# Designing a nanobody against a DUF86 domain-containing protein

An arginine on a loop near the target's C terminus stands out in this site, meeting both the framework and CDR3 of the starting nanobody. The target is a DUF86 domain-containing protein from Gemmatimonadota, and most of the site lies on its helices. Nothing here was measured in a lab: the structures are computed, and each outcome is judged from the predicted interface.

Target sequence: MTSPESEARKALNRLLRAVEKSRREMESLAAAIRHAEGDDFPTDRYDEVADQLDFVTEFVHEEGRRLQNKILQAGGLEPGRVRRSST

Starting binder: EVQLVESGGGTVQPGGSLRLSCEVSGTSSIIGRMGWDRQAPGKQRELVATIKYNGGTNYADSVKGRFAISRDKDKNTVYLEMNNLKPEDTAVYYCDVEYWDYATGQLLHSWGQGTQVTVSS

Structure prediction before any mutation:
């Protein structure tokens, strides 16, 4: 039986993949419009969308952290680092 | 497994400057929040600065106005510009990163081996 945590993690995975694809598609759109518009390219509008996509990426990371902290807290463990990189 | 390579530490006189770098490799995942911790002899490890994927920064009060964190998303590298260094900044500085693991849907956290910063008169 799938837990609510597992469903949330799957949804966060899908959301993050969708944001990554959206970023790539926006880059492709920007390239095409810049080619067609030249100096008239609306840089500010495209930068704003890119910033919004970065905010969604950060949202996924923050929700992942919150979910992990709640699981540790419910299990009687202190919130903390999951893993350390080594050489 | 991710690998973190820290560099830029050293010994300087008070008022001097150093620039720390940390390059992250070994994953195709987006590296999210990056930052720096430090630990001085006999003291607890403390957060120095963080930078979010969207560019938002946060600093410890003791370093505000003197340190600047930045990142290069293309190189998966985080930097710490340290200016007007003081003896109390002497510590081992650790690169500190979070990244998403698509296999488990979990946010993982890793630290480097540390680089020594010594500020001596």
């Amino acid at each position: 039986m799938t837990s609510p945590e597992s469903e949330a993690r799957k949804a966060l995975n899908r959301l993050l993949r969708a944001v990554e694809k959206s970023r790539r598609e926006m880059e492709s759109l920007a390239a095409a419009i810049r080619h067609a518009e030249g100096d008239d390219f609306p840089t500010d509008r495209y930068d704003e969308v890119a910033d919004q996509l970065d905010f969604v990426t950060e949202f996924v990371h923050e929700e992942g952290r919150r979910l992990q902290n709640k699981i540790l807290q419910a299990g009687g463990l202190e919130p903390g680092r999951v893993r350390r990189s080594s050489t | 497994e991710v690998q973190l390579v820290e560099s830029g530490g050293g010994t300087v006189q008070p008022g001097g400057s150093l620039r720390l770098s940390c390059e992250v490799s070994g994953t195709s995942s987006i590296i999210g929040r990056m930052g720096w911790d430090r630990q001085a002899p006999g003291k607890q490890r403390e957060l120095v600065a963080t930078i979010k994927y969207n560019g938002g920064t946060n600093y410890a009060d003791s370093v505000k106005g003197r340190f600047a964190i930045s990142r290069d998303k293309d190189k998966n590298t985080v930097y710490l510009e340290m200016n007007n260094l003081k003896p109390e900044d002497t510590a081992v500085y650790y690169c500190d990163v979070e990244y998403w693991d698509y296999a488990t849907g979990q946010l993982l956290h890793s630290w480097g081996q540390g680089t020594q910063v010594t500020v001596s008169s």

Numbering is sequential along each chain, not by an antibody scheme, and that arginine is target R81. Each mutant is made from and compared with the incumbent, the best design so far.

1. What does G105E do in the binder's CDR3? The mutant is predicted to bind more tightly and becomes the incumbent. Glycine only grazes target R9 and N13, whereas glutamate rests against K10 and N13. An acidic side chain plausibly suits this basic stretch of helix, outweighing some contacts lost by binder W100 and Y102.

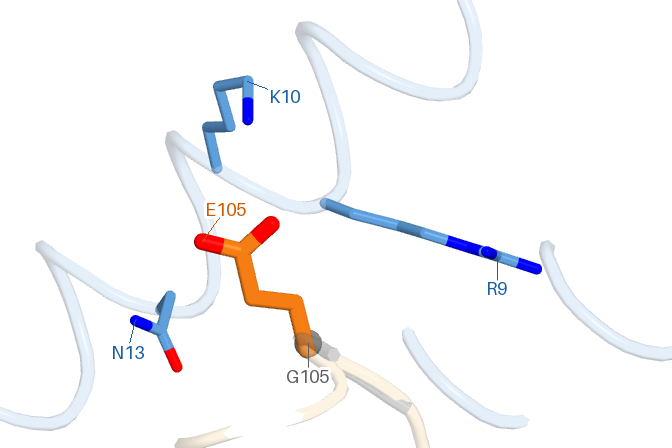
G105E beside target R9, K10 and N13, with the old residue gray, the new one orange and target residues blue. Here and below, any dashes link polar atoms that lie close in one sampled model; the discussion ignores those that don't recur across predictions.

2. How does G32F+Y102F+Q106W+H109R, spanning CDR1 and CDR3, fare? It is predicted to bind more tightly, and all four edits carry forward. Where glycine merely brushes target H61, binder F32 fits against L16, T57, V60 and H61. Binder W106 replaces glutamine's faint touch on target Q68 with contacts to R9, Q68 and I71. Binder F102 stays against target L16 and R17 without tyrosine's hydrogen bond to E20, while R109 loses histidine's hold on target R81 and V82. Burying the new rings at 32 and 106 is a likely benefit, but no edit is isolated.

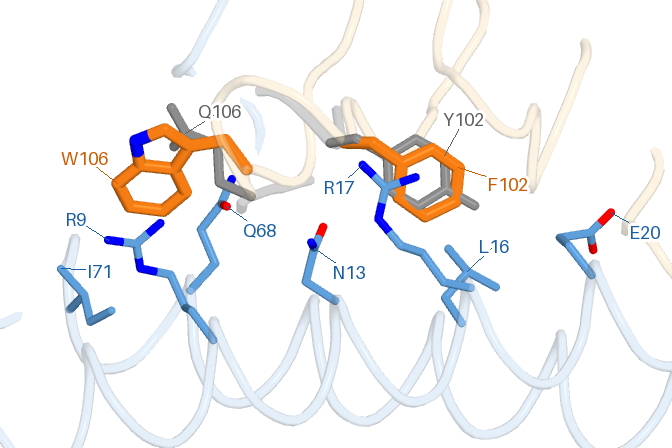
Y102F and Q106W with target R9, N13, L16, R17, E20, Q68 and I71.

3. What follows from Y99M in CDR3? Predicted binding is about the same, so the incumbent stays. Neither tyrosine nor methionine makes steady contact with the target here, which may be why the swap matters little.

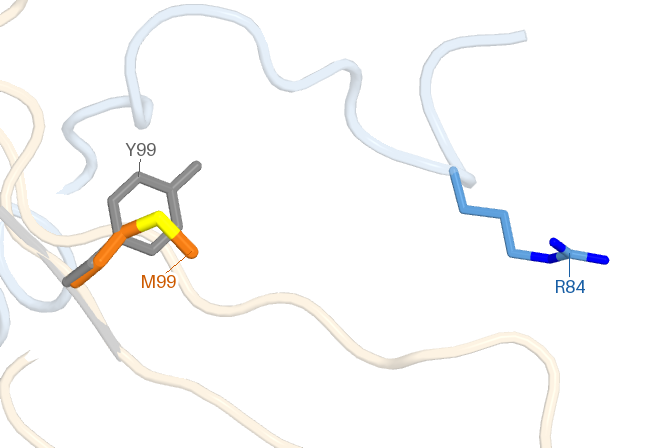
Y99M shown with target R84.

4. How does Y53D+F102L compare? This mutant is predicted to bind more weakly and is dropped. In CDR2, binder Y53 lies across target R23, D54, T57 and E58, with a hydrogen bond to R23 and a backbone hydrogen bond to E58. Aspartate gives these up and puts a negative charge near target D54, probably causing repulsion. In CDR3, L102 keeps target R17 but loses L16, so either edit could contribute.

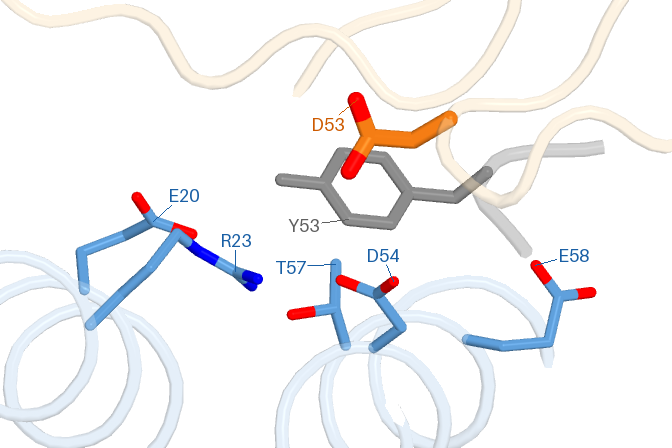
Y53D with target E20, R23, D54, T57 and E58.

5. What happens with T104S+E105P in CDR3? Predicted binding is essentially unchanged, and neither edit is kept. Serine loses threonine's backbone hydrogen bond to target R9. Proline retains glutamate's backbone bond to R9 and its contact with N13, though not K10. Small gains at binder W106 and R109 may compensate, and the result suggests that position 105 need not be charged.

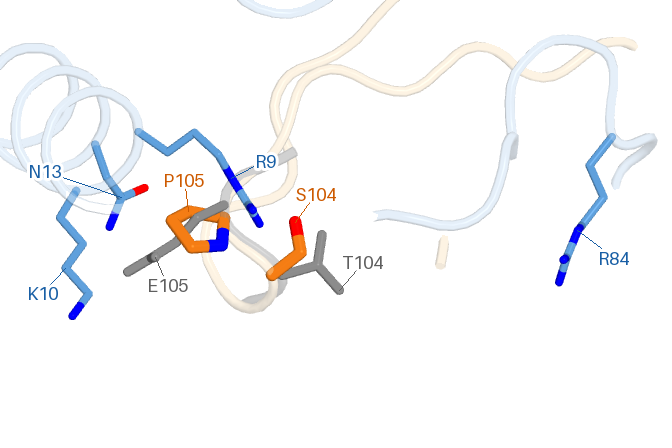
T104S and E105P with target R9, K10, N13 and R84.

6. What is the effect of K52E+Y53L in CDR2? The pair is predicted to bind more weakly, leaving the incumbent in place. Of the tyrosine's target partners, leucine retains only T57. Binder E52 loses lysine's contact with target E58 and just skims H61. A smaller side chain at 53 and an acid facing an acidic patch are both plausible costs.

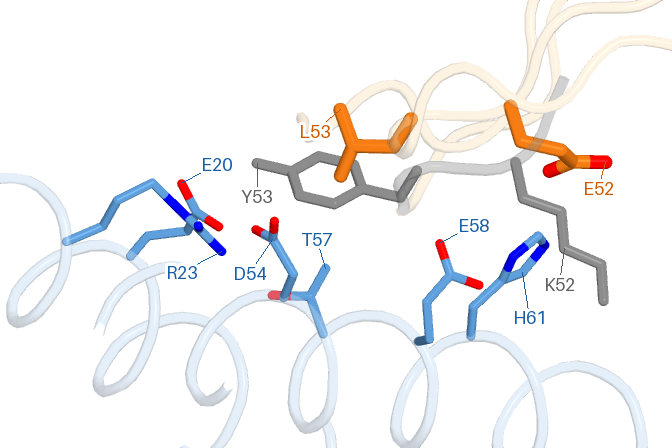
K52E and Y53L with target E20, R23, D54, T57, E58 and H61.

7. Where does L107Y+S110D, in CDR3, leave the design? It is predicted to bind far more weakly and is discarded. Tyrosine keeps leucine's contacts with target H61 and R65 and the backbone hydrogen bond to Q68, and also presses against G64 and Q68. Position 110 has no steady partner before or after. Binder Y53 and N54 lose contacts with target E58, perhaps because the bulkier ring shifts the binder, but the contacts do not readily explain so large a drop.

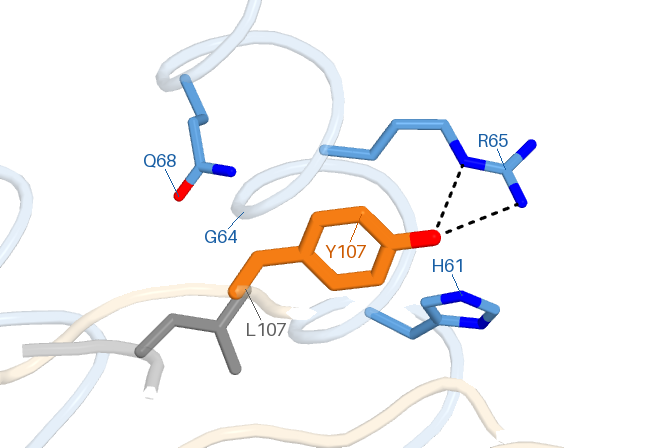
L107Y with target H61, G64, R65 and Q68.

8. What comes of I30Y+Y53R+Y99T+L107E, which alters all three CDRs? The incumbent stands, as this mutant is predicted to bind much more weakly. Binder R53 trades tyrosine's broad footprint for a salt bridge to target E20, close to the like charge of R23. Binder E107 forms a salt bridge with target R65 but loses leucine's snug fit against H61 and R65. Binder Y30 adds hydrogen bonds to target E20 and R23, and position 99 remains out of contact. The new polar bonds apparently cannot repay the lost packing, though no single edit can be blamed.

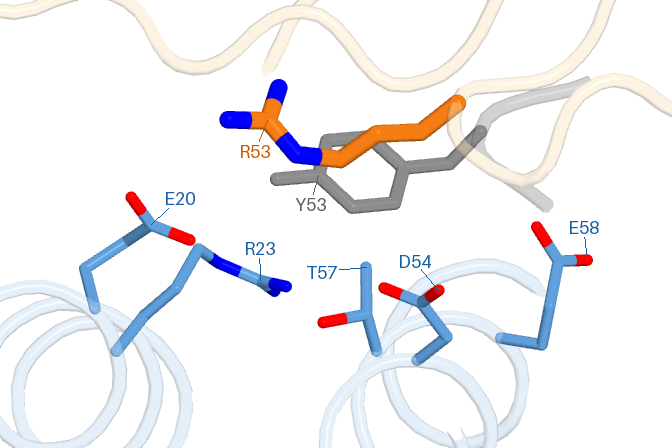
Y53R with target E20, R23, D54, T57 and E58.

9. What does the charge reversal R109E do in CDR3? The mutant is predicted to bind about as tightly as the incumbent and is not adopted. Arginine only brushes target V82 and R83, while glutamate forms salt bridges with R81 and R83 and backbone hydrogen bonds with V82 and R84. An acid looks well matched to this basic loop, and the contacts leave the lack of gain unexplained.

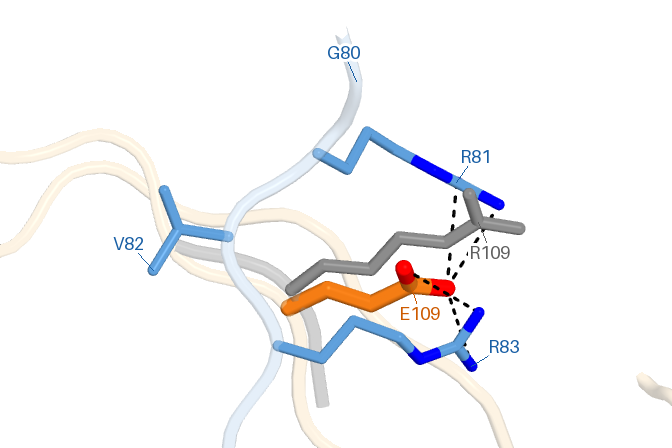
R109E with target G80, R81, V82 and R83.

10. How about S110G, at the end of CDR3? Predicted binding holds level, so serine stays. Serine has no steady target contact and glycine scarcely reaches target V82, suggesting that little depends on this hydroxyl.

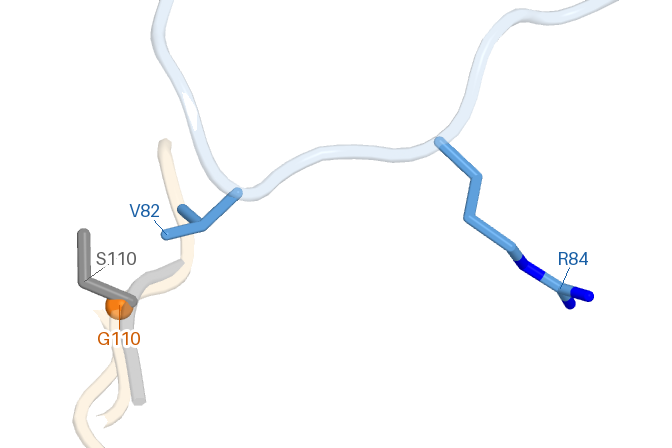
S110G with target V82 and R84.

11. What does the isomer swap L107I do in CDR3? The mutant is predicted to bind more tightly and takes over as incumbent. Leucine sits against target H61 and R65, isoleucine against G64 and R65, and both make the backbone hydrogen bond to Q68. Branching nearer the backbone may better fill the space that glycine leaves on the target helix. Elsewhere, binder W100 regains target V60, while binder K52 loses E58.

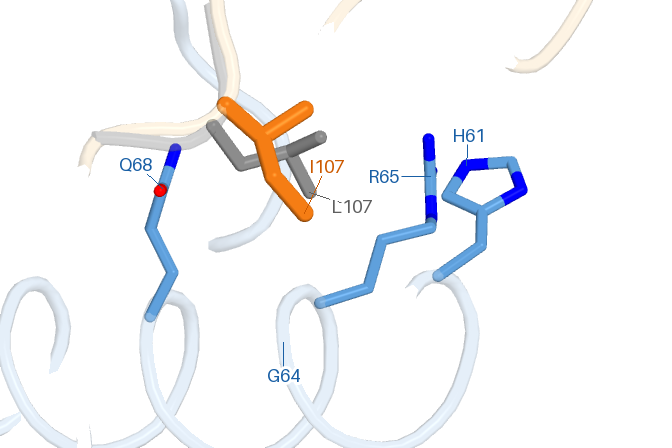
L107I with target H61, G64, R65 and Q68.

12. How does Y53T+N54Y+I107S+L108D, across CDR2 and CDR3, turn out? It is predicted to bind far more weakly, and none of it carries forward. Binder T53 has no steady contact, although Y54 takes over target R23, D54 and T57 while giving up asparagine's hold on E58. Binder S107 keeps the backbone bond to target Q68 but loses G64 and R65, and D108 gains a salt bridge to target R83. Shrinking the side chains at 53 and 107 is a plausible cause, which this combination cannot establish.

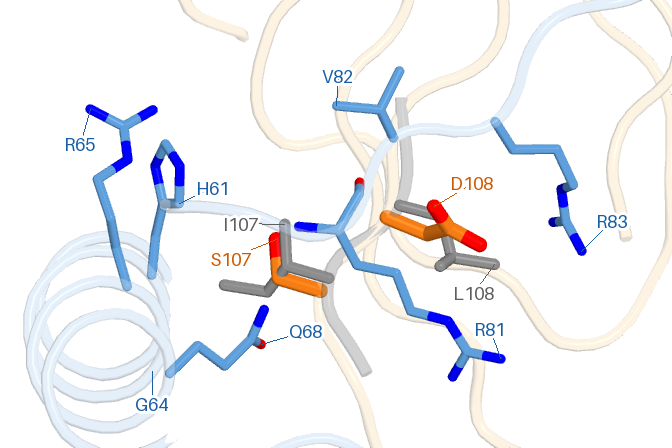
I107S and L108D with target H61, G64, R65, Q68, R81, V82 and R83.

13. What happens when Y53F removes a hydroxyl from CDR2? Predicted binding is about the same, and tyrosine is retained. Phenylalanine loses the hydrogen bond to target R23 and the packing against E58, but still covers R23, D54 and T57 and keeps the backbone bond to E58. The ring therefore seems to matter more than the hydroxyl.

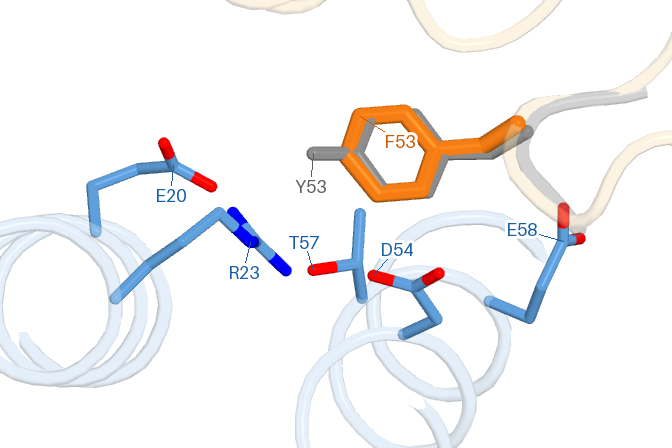
Y53F with target E20, R23, D54, T57 and E58.

14. What results from E98W in CDR3? The mutant is predicted to bind more weakly and is set aside. Glutamate makes a hydrogen bond to target H61 and a salt bridge to R65, whereas tryptophan simply leans on R65. This single edit suggests that bulk cannot replace those polar interactions.

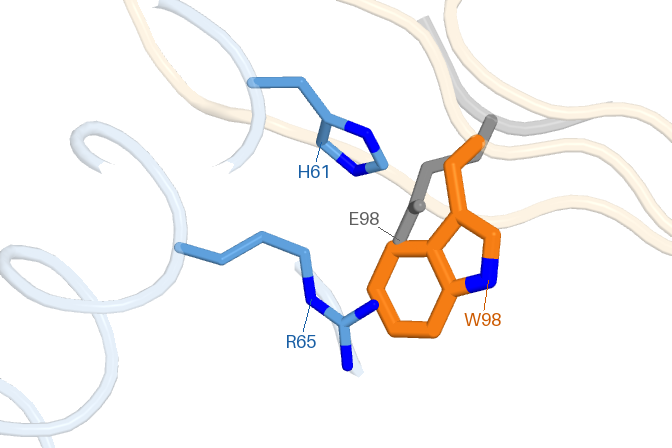
E98W with target H61 and R65.

15. How does I30L+L108F perform? Predicted to bind more tightly, it becomes the incumbent. In CDR1, leucine meets target L16 and E20 just as isoleucine does. In CDR3, F108 settles against target V82 and R84, where leucine only skims V82 and R83. Binder Y99 also gains a hydrogen bond to target R84, and W106 reaches V82. A closer fit to the loop is the likelier explanation, although neither edit is tested alone.

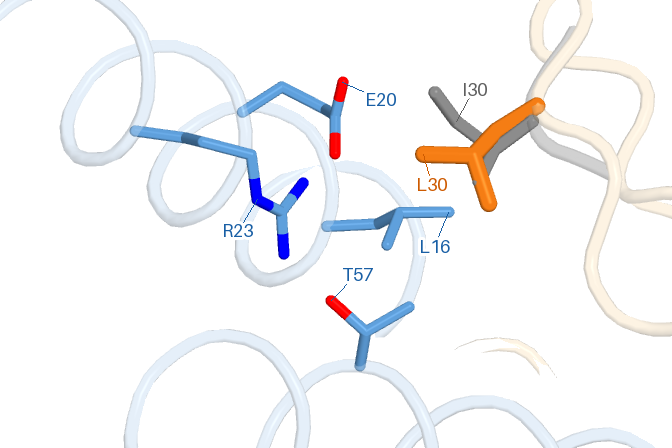
I30L with target L16, E20, R23 and T57.

16. What does F32L+Y99T+F102Y+F108W bring to CDR1 and CDR3? The mutant is predicted to bind more weakly, so the incumbent remains. Binder L32 keeps target H61 but loses L16, T57 and V60. Binder T99 and W108 both lose target R84, while Y102 adds a backbone hydrogen bond to target N13. Thinner contact with both helices and loop may be responsible, but the edits cannot be separated.

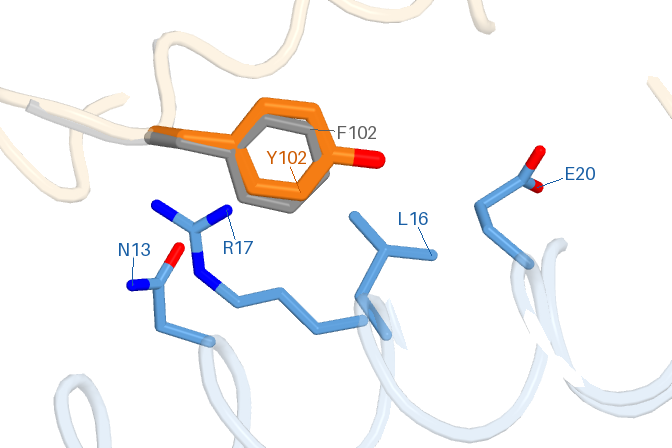
F102Y with target N13, L16, R17 and E20.

The overall best is mutant 15, which carries I30L+G32F+Y102F+G105E+Q106W+L107I+L108F+H109R. It is predicted to bind far more tightly than the start, and its interface is modelled with confidence.

Final binder: EVQLVESGGGTVQPGGSLRLSCEVSGTSSLIFRMGWDRQAPGKQRELVATIKYNGGTNYADSVKGRFAISRDKDKNTVYLEMNNLKPEDTAVYYCDVEYWDFATEWIFRSWGQGTQVTVSS

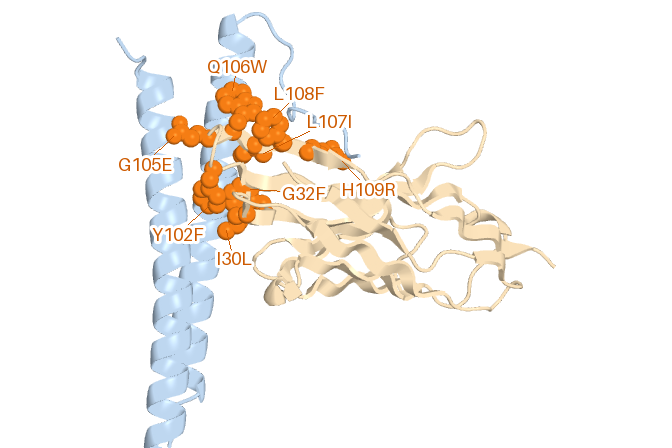
The final complex, with the target pale blue, the binder pale orange and side chains that differ from the start as orange spheres.

On the target's helices, the predictions favor well-fitted hydrophobic and aromatic side chains. These include a ring at binder 53 across target R23, D54 and T57, and isoleucine at binder 107 beside target G64. Binder L30, F32, W100 and F102 gather around target L16, while binder W106 and F108 extend the interface from target Q68 to V82 and R84 in the loop. Support for these last six comes from contacts and combined edits.

Acidic side chains are favored selectively: glutamate at binder 98 pairs with target H61 and R65, and at 105 it outdoes glycine, though its charge may be dispensable. The predictions argue against losing the acid at 98 and, from combined edits, against removing the rings at 32 or 53 or placing tyrosine, glutamate or serine at 107. They also discourage trading close packing for salt bridges, which bring no dependable gain even on this arginine-rich target.